# Building a nanobody against lumazine synthase, one substitution at a time

The target is 6,7-dimethyl-8-ribityllumazine synthase, a bacterial enzyme of riboflavin biosynthesis.

Target sequence: MIETFEGDHNAKGLRFGVVVSRFNDFITSNLLTGALEGFKESGVEETDLKILKVPGAFEIPQAAKKLCSTESFDAIVCLGAVIRGDTPHFDYICAETSRGIGQVGLDFNIPVLFGVLTTENLEQAVARSGSGSSNKGREAALAAVEMATMYKKL

Starting nanobody, numbered sequentially from its first residue, as is the target: QVQLQESGGGLVQPGGSLRLSCAASGRTFGILYMSWFRQAPGKEREFVATARVSDGRTFYADSVQGRFTVSRDNAKNTVYLQMNSLKPEDTAVYYCAINFEDSSGVVWYYWGQGTQVTVSS

Backbone model:
């Protein structure tokens, strides 16, 4: 039998950080609600959560780094929404946000989850920030629980 | 700074029609989408329809496809929502929203105050 380690959905006693961007707050507030529901379903208590709100998606990686530098967390969830406009601004923001979030996780060796919507239009963002299992914030929180619990087994 | 003024809501019987309008005033250059959302009591605000300014393309939520039509008057910076074959499920406060790109390329979202649509017999 191959030695195999999987996370689970029981995160009681684990601490999670959330970085959520304020820009497109109609979308990002729904992502945050979904993430909080995912954490609650996993047994995470409110006293074990910390939320940082940042202006936009570009600021997410630096805030995540700040969290990782100043406190001990079992995982970080990053939430934001970037919707394509008429200029290349979308491409630059999405690229740096994605690269930076990935780098923070590697640099600090803790799970940092990408829950940032990068969509071509508003319809796509709305579809991914509704109630239930389609909410990408909820998915990111559940993935954070899975990663954190798996790491605890190593 | 942009101001959004919705109008046209009201009480209508099932199967009836209403036409909502939303006029944008103030700083209006750079608008990307003019959109309609709705919110029923106790529910999350949901997308209804949008018109993309650059090419006039329209997009609709599945629940309203074929019954609602979004259109724009470019000269007046006004978006309309023609709602036909209304159902009790369409009862909600309807919000106008725009998003636009500022000179730095940052995309902003603005909301109107909403207009009530009630569909009941």
């Amino acid at each position: 039998m191959i030695e195999t380690f999987e996370g689970d959905h029981n995160a009681k006693g684990l601490r999670f950080g959330v970085v959520v961007s304020r820009f497109n707050d109609f979308i990002t507030s729904n992502l945050l609600t979904g993430a909080l529901e995912g954490f609650k379903e996993s047994g995470v208590e409110e006293t074990d959560l910390k939320i940082l709100k940042v202006p936009g998606a570009f600021e997410i990686p630096q805030a995540a780094k700040k969290l990782c530098s100043t406190e001990s967390f079992d995982a970080i969830v990053c939430l934001g929404a970037v919707i394509r406009g008429d200029t290349p601004h979308f491409d630059y923001i999405c690229a740096e946000t994605s690269r930076g979030i990935g780098q923070v996780g590697l640099d600090f060796n803790i799970p940092v989850l990408f829950g940032v919507l990068t969509t071509e239009n508003l319809e796509q963002a709305v579809a991914r920030s509704g109630s239930g299992s389609s909410n990408k914030g909820r998915e990111a929180a559940l993935a954070a629980v899975e990663m954190a619990t798996m790491y605890k087994k190593l | 700074q942009v101001q959004l003024q919705e109008s046209g809501g009201g009480l209508v019987q099932p199967g009836g029609s209403l036409r909502l309008s939303c006029a944008a005033s103030g700083r209006t250059f750079g608008i990307l989408y003019m959109s309609w959302f709705r919110q029923a009591p106790g529910k999350e605000r949901e997308f209804v329809a949008t018109a993309r300014v650059s090419d006039g393309r329209t997009f609709y939520a599945d629940s309203v496809q074929g019954r609602f039509t979004v259109s724009r008057d470019n000269a007046k910076n006004t978006v309309y929502l023609q709602m036909n074959s209304l159902k009790p499920e369409d009862t909600a406060v309807y919000y106008c929203a725009i998003n636009f790109e500022d000179s730095s390329g940052v995309v902003w979202y603005y909301w109107g105050q909403g207009t009530q649509v009630t569909v009941s017999s």

Every structure and every outcome described here is a computed prediction; none of it was measured in an assay.

## CDR3 near its end, and the core of CDR1

Does Y109I help or hurt the nanobody's binding to the target? It helps, by prediction: the variant is expected to bind better than the starting design. Position 109 lies late in CDR3, the longest of the binder's loops. The starting design has no dependable modelled placement on the target, so what Y109 does there can't be read. With isoleucine in its place, I109 rests against the target's F26. A compact, greasy side chain plausibly suits that aromatic neighbor, though without a trustworthy "before" the comparison with tyrosine stays open. Y109I is carried forward and becomes the template.

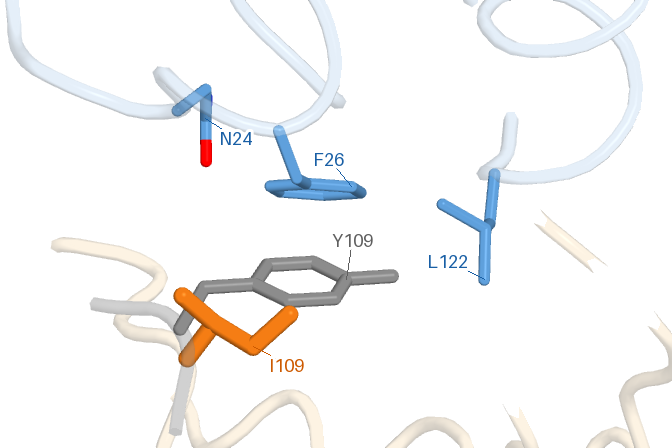
Y109I in close-up, with the old side chain in gray, the new one in orange and the target's N24, F26 and L122 in blue. Dashes in these pictures mark polar contacts in a single prediction; the description keeps to bonds found in a majority of the models.

Does M34D bring about stronger binding than the template's? No, weaker binding is predicted. M34 sits in CDR1 and makes no lasting contact with the target, so no lost contact can account for the drop. The variant has no reliable modelled placement at all. One possible reading is that a negative charge is poorly tolerated where the nanobody carries a greasy methionine, which would be a problem within the binder rather than at the interface. The template keeps M34.

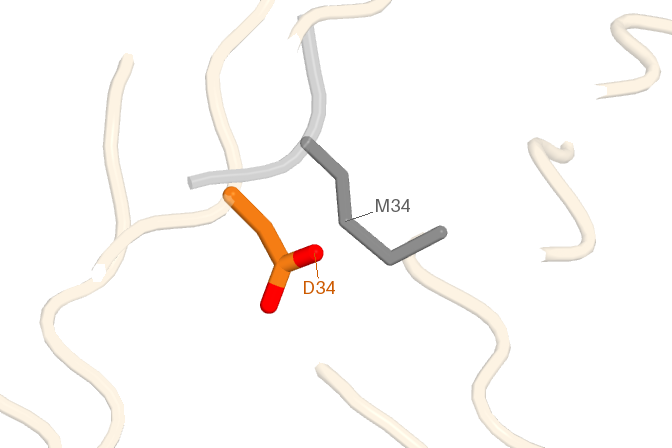
M34D in close-up; no target residue is near enough to be drawn.

## CDR3 from E101 to I109

A colleague thinks the E101H variant binds the target more poorly than the template. Is that right? Yes, the prediction agrees: binding is expected to weaken. E101, in CDR3, lies against the target's G85 and D86, and its side chain hydrogen-bonds to the backbone of D86 and T87. It does this despite sitting close to D86, which carries the same negative charge. With H101, the model no longer settles on a trustworthy placement. Histidine has no carboxylate, so the likely cost is the loss of those hydrogen bonds, and easing the repulsion from D86 doesn't appear to make up for it. E101 stays.

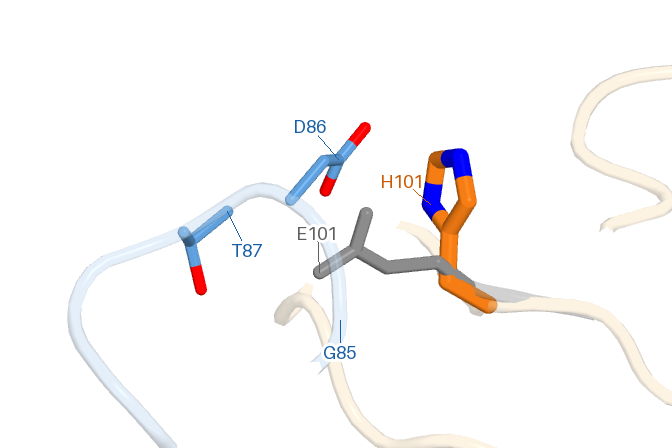
E101H in close-up, with the target's G85, D86 and T87.

Does I109R improve binding to the target? No, it is predicted to make binding worse. In the template, I109 nestles against the target's F26. Arginine is longer and positively charged, and no dependable placement is found for the variant. A charged side chain is probably a poor substitute for a greasy one beside F26. The template keeps I109.

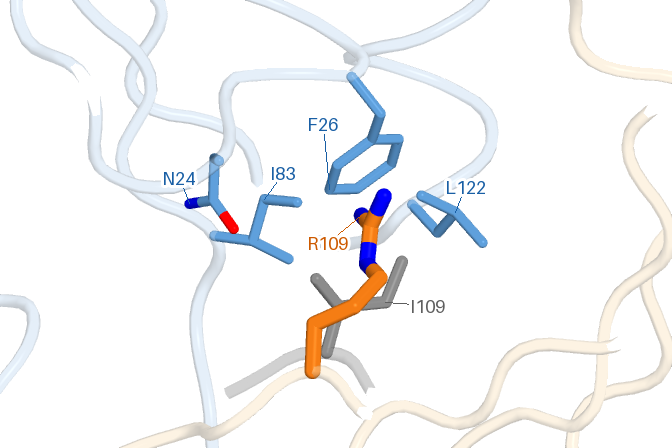
I109R laid onto the earlier design's pose, with the target's N24, F26, I83 and L122.

The same position can be asked a subtler question: does I109L hurt or help? It hurts, according to the prediction. Leucine is as greasy as isoleucine and has the same number of atoms, yet the contact with the target's F26 is no longer reliably modelled. Since the two differ only in where the side chain branches, shape may matter here as well as greasiness. I109 remains in the template.

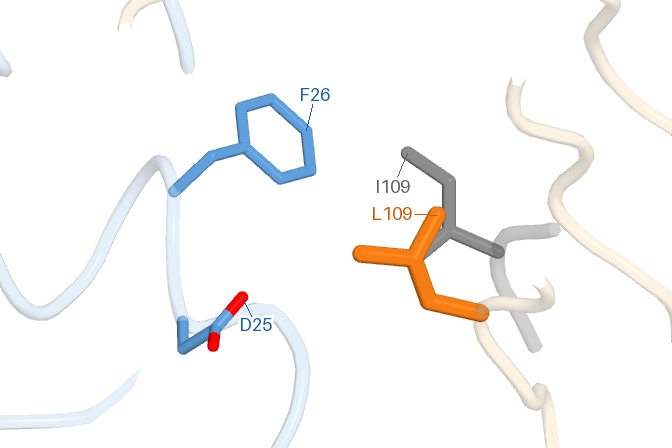
I109L in close-up, with the target's D25 and F26.

Does G105H give stronger binding than the template? No, the predicted binding is weaker. G105 is a CDR3 glycine that has no side chain to offer, but its backbone hydrogen-bonds to the target's H89. Once histidine is there, the model gives no placement worth trusting. The added bulk may not fit where the loop comes this close to the target. G105 stays.

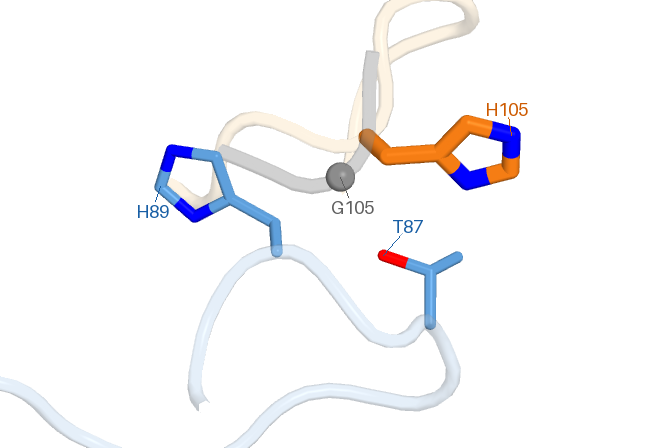
G105H laid onto the earlier design's pose, with the target's T87 and H89.

## CDR3 against L122 and the G85–T87 loop

Is the colleague right that N99T binds more poorly than the template? No, stronger binding is predicted. N99, near the start of CDR3, makes only light contact with the target's F26 and L122, while T99 settles firmly against L122. Threonine's methyl group offers a greasy patch that asparagine lacks, which may help. The whole nanobody also shifts on the target, however. The binder's F37 trades F26 for L122 and V126, its R45 comes to lie against F26, and its Y33 gives up N121 and L122. The gain therefore can't be assigned to the one new contact. N99T is carried forward, and the template now holds Y109I/N99T.

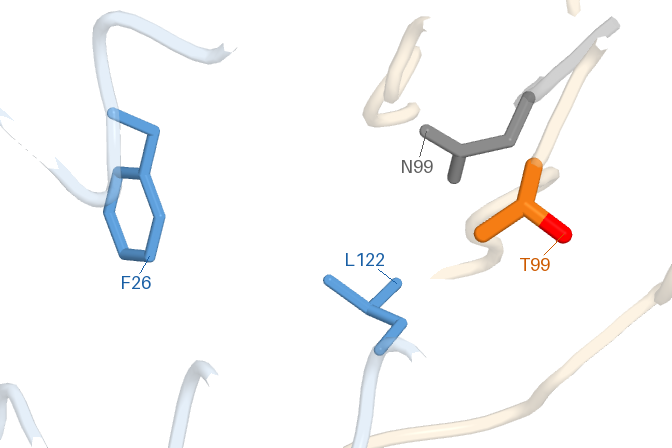
N99T in close-up, with the target's F26 and L122.

Does E101D improve binding? No, it is predicted to make binding far worse. In the new template, the E101 side chain reaches the target's G85, D86 and T87, with hydrogen bonds to the backbone of D86 and T87 and another to T87 itself. Aspartate keeps the negative charge but is one carbon shorter, and the variant loses any dependable placement. Charge alone evidently doesn't satisfy the model here; the extra length of glutamate probably matters too. E101 stays.

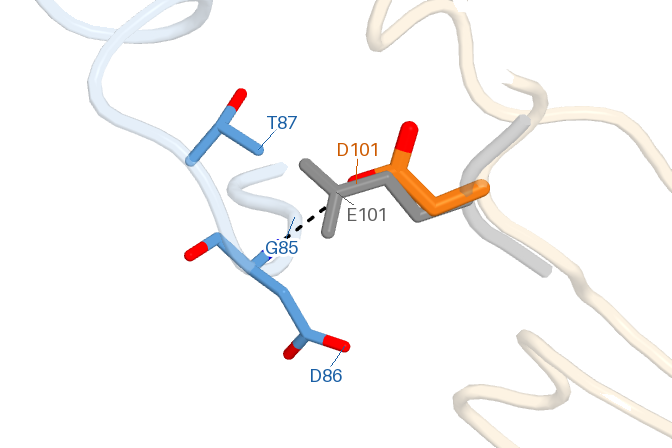
E101D in close-up, with the target's G85, D86 and T87.

Does T99I hurt or help? It hurts, and the predicted loss is large. T99 sits against the target's L122, and a greasier side chain might seem a natural partner for a leucine. Yet the variant has no reliable modelled placement, and the contacts don't explain why. What can be said is that isoleucine is larger than threonine and lacks its hydroxyl group, and either difference could be at fault. The template keeps T99.

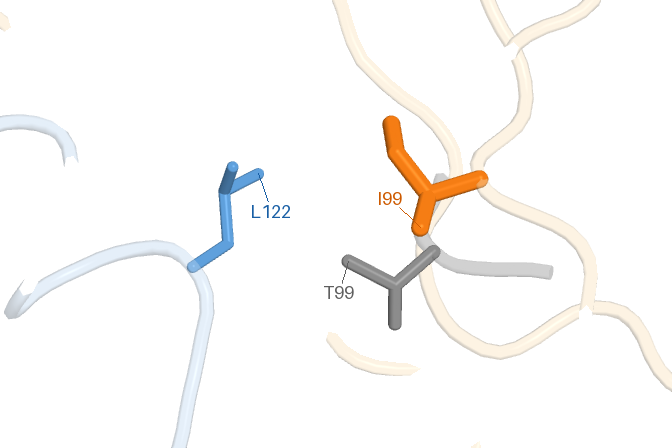
T99I in close-up, with the target's L122.

Does G105V bring stronger binding than the template's? No, binding is predicted to be far weaker. As before, the backbone of G105 hydrogen-bonds to the target's H89, and as with histidine, the variant yields no trustworthy placement. Valine is smaller than histidine and uncharged, so the difficulty is probably not peculiar to one kind of side chain. G105 stays.

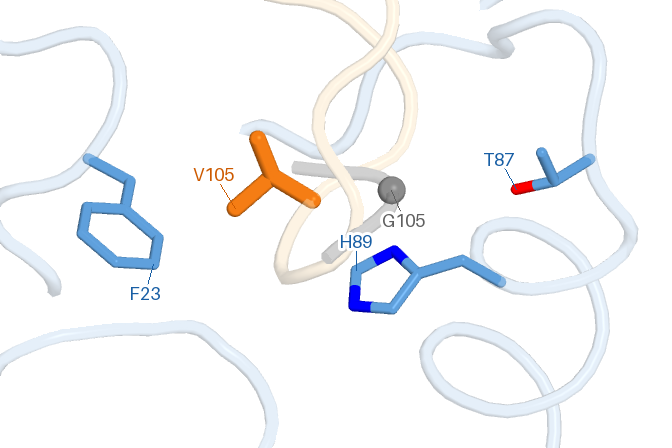
G105V laid onto the earlier design's pose, with the target's F23, T87 and H89.

## From CDR1 across to H89

Would a colleague be right to say that L32V binds more poorly than the template? Yes, much more poorly, the prediction says. L32, in CDR1, only grazes the target's R84, G85 and D86. V32 actually sits more firmly against G85, but the binder's E101 loses its contact with D86. Valine is one carbon smaller, and that small change may be enough to disturb how the neighboring E101 sits. This is a tentative reading, as one lost contact seems little to set against so large a drop. The template keeps L32.

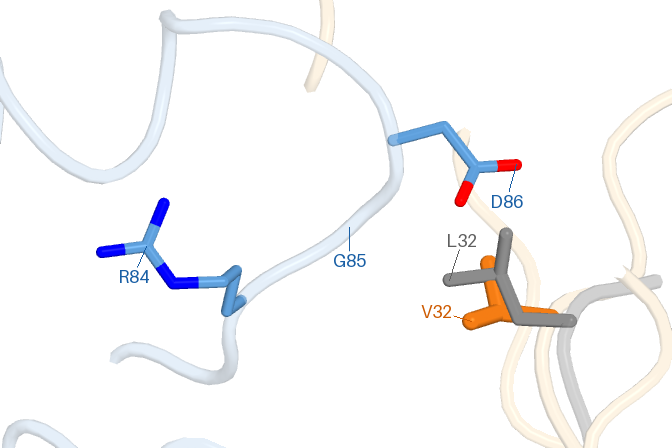
L32V in close-up, with the target's R84, G85 and D86.

Does V106W improve binding to the target? Yes, and by a wide margin in the prediction. V106, in CDR3 right beside G105, touches the target's F23 and H89. W106 keeps both neighbors, adds contact with I93 and gains a hydrogen bond to H89. Tryptophan's broad aromatic surface probably covers more of this greasy patch than valine can, while its ring nitrogen gives it some polar character as well. V106W is carried forward, so the template becomes Y109I/N99T/V106W.

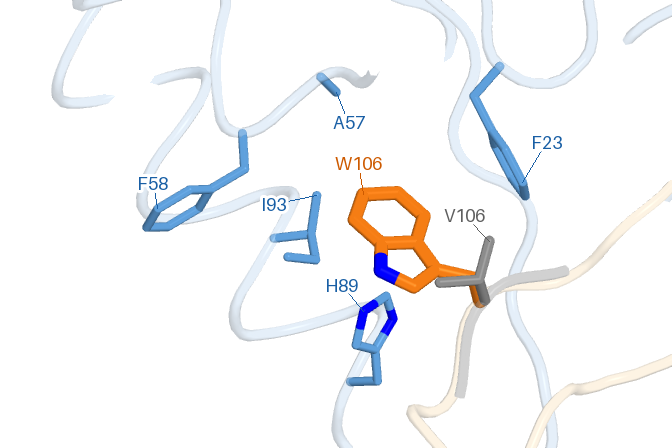
V106W in close-up, with the target's F23, A57, F58, H89 and I93.

Does E101K hurt or help this template? It hurts, with a large predicted loss. E101 still holds the target's D86 and T87 through its hydrogen bonds, close to the like charge of D86. Lysine reverses the charge and should, on paper, be attracted to D86. The variant nevertheless has no dependable placement. The glutamate's hydrogen bonds seem to be worth more than relief from the repulsion. E101 stays.

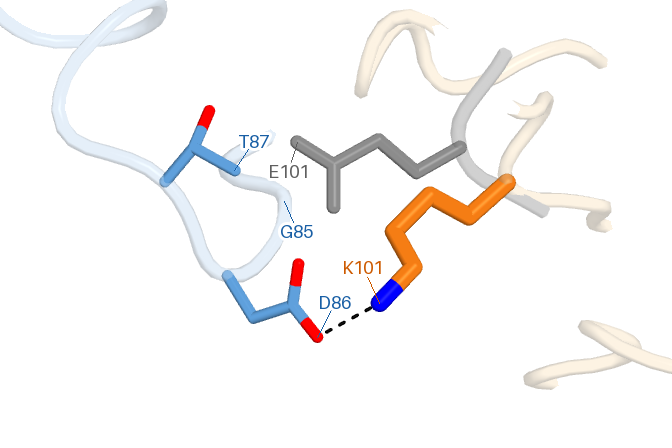
E101K in close-up, with the target's G85, D86 and T87.

Does G105F give stronger binding than the template? No, far weaker binding is predicted. This variant does have a modelled interface to examine. F105 keeps the backbone hydrogen bond to the target's H89 and even adds side-chain contact with T87 and H89. Meanwhile, the binder's E101 loses its hydrogen bonds to T87, both to the backbone and to the residue itself. The bulky ring may be crowding E101 out of its place. G105 stays.

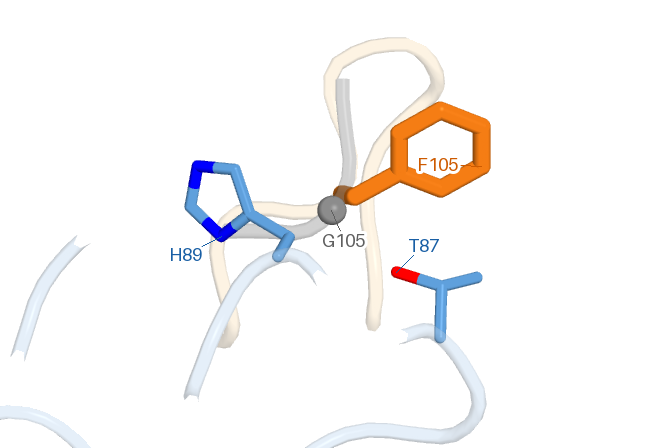
G105F in close-up, with the target's T87 and H89.

Is the colleague right that F29D binds more poorly than the template? No, binding is predicted to be about the same. F29 lies in CDR1 and has no lasting contact with the target, and neither does D29. A position this detached from the interface likely has little say in binding, even when a greasy ring gives way to a charge. With nothing gained, F29D isn't carried forward.

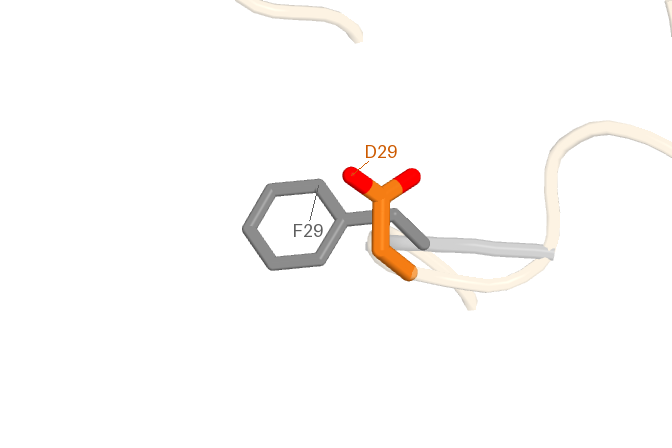
F29D in close-up; no target residue is near enough to be drawn.

The overall best design is therefore the template with Y109I/N99T/V106W, predicted to bind far better than the starting nanobody.

Final nanobody: QVQLQESGGGLVQPGGSLRLSCAASGRTFGILYMSWFRQAPGKEREFVATARVSDGRTFYADSVQGRFTVSRDNAKNTVYLQMNSLKPEDTAVYYCAITFEDSSGWVWIYWGQGTQVTVSS

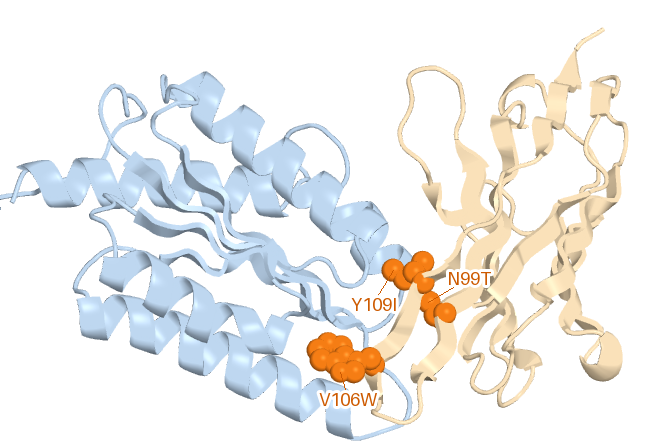
The whole final complex, with the target in pale blue, the binder in pale orange and the side chains that differ from the start as orange spheres.

## What this target wants from a binder

The predictions favor a CDR3 that does most of the work. At 106, a large aromatic side chain that can also hydrogen-bond is preferred: W106 covers the target's F23, H89 and I93, where valine reached less. At 109, the model favors isoleucine, which in the final design touches N24, I83 and L122. Tyrosine, arginine and leucine all fared worse there, so greasiness alone isn't enough.

At 101, glutamate is the choice to keep. Its side chain bonds to D86 and T87, and histidine, aspartate and lysine all lost out, which points to a need for both the carboxylate and its reach. At 105, glycine is favored: histidine, valine and phenylalanine were all predicted to weaken binding, so side chains there are best avoided. At 99, threonine beside L122 did better than asparagine or isoleucine, though its gain came with a shift of the whole binder.

The framework contributes too. F37 and W111 lie against the greasy L122 and V126, while E44 hydrogen-bonds to S131. These positions were never varied, so their importance is inferred from contacts alone. In CDR1, the predictions advise leaving L32 and M34 as they are, even though neither makes much contact, while F29 appears tolerant of change.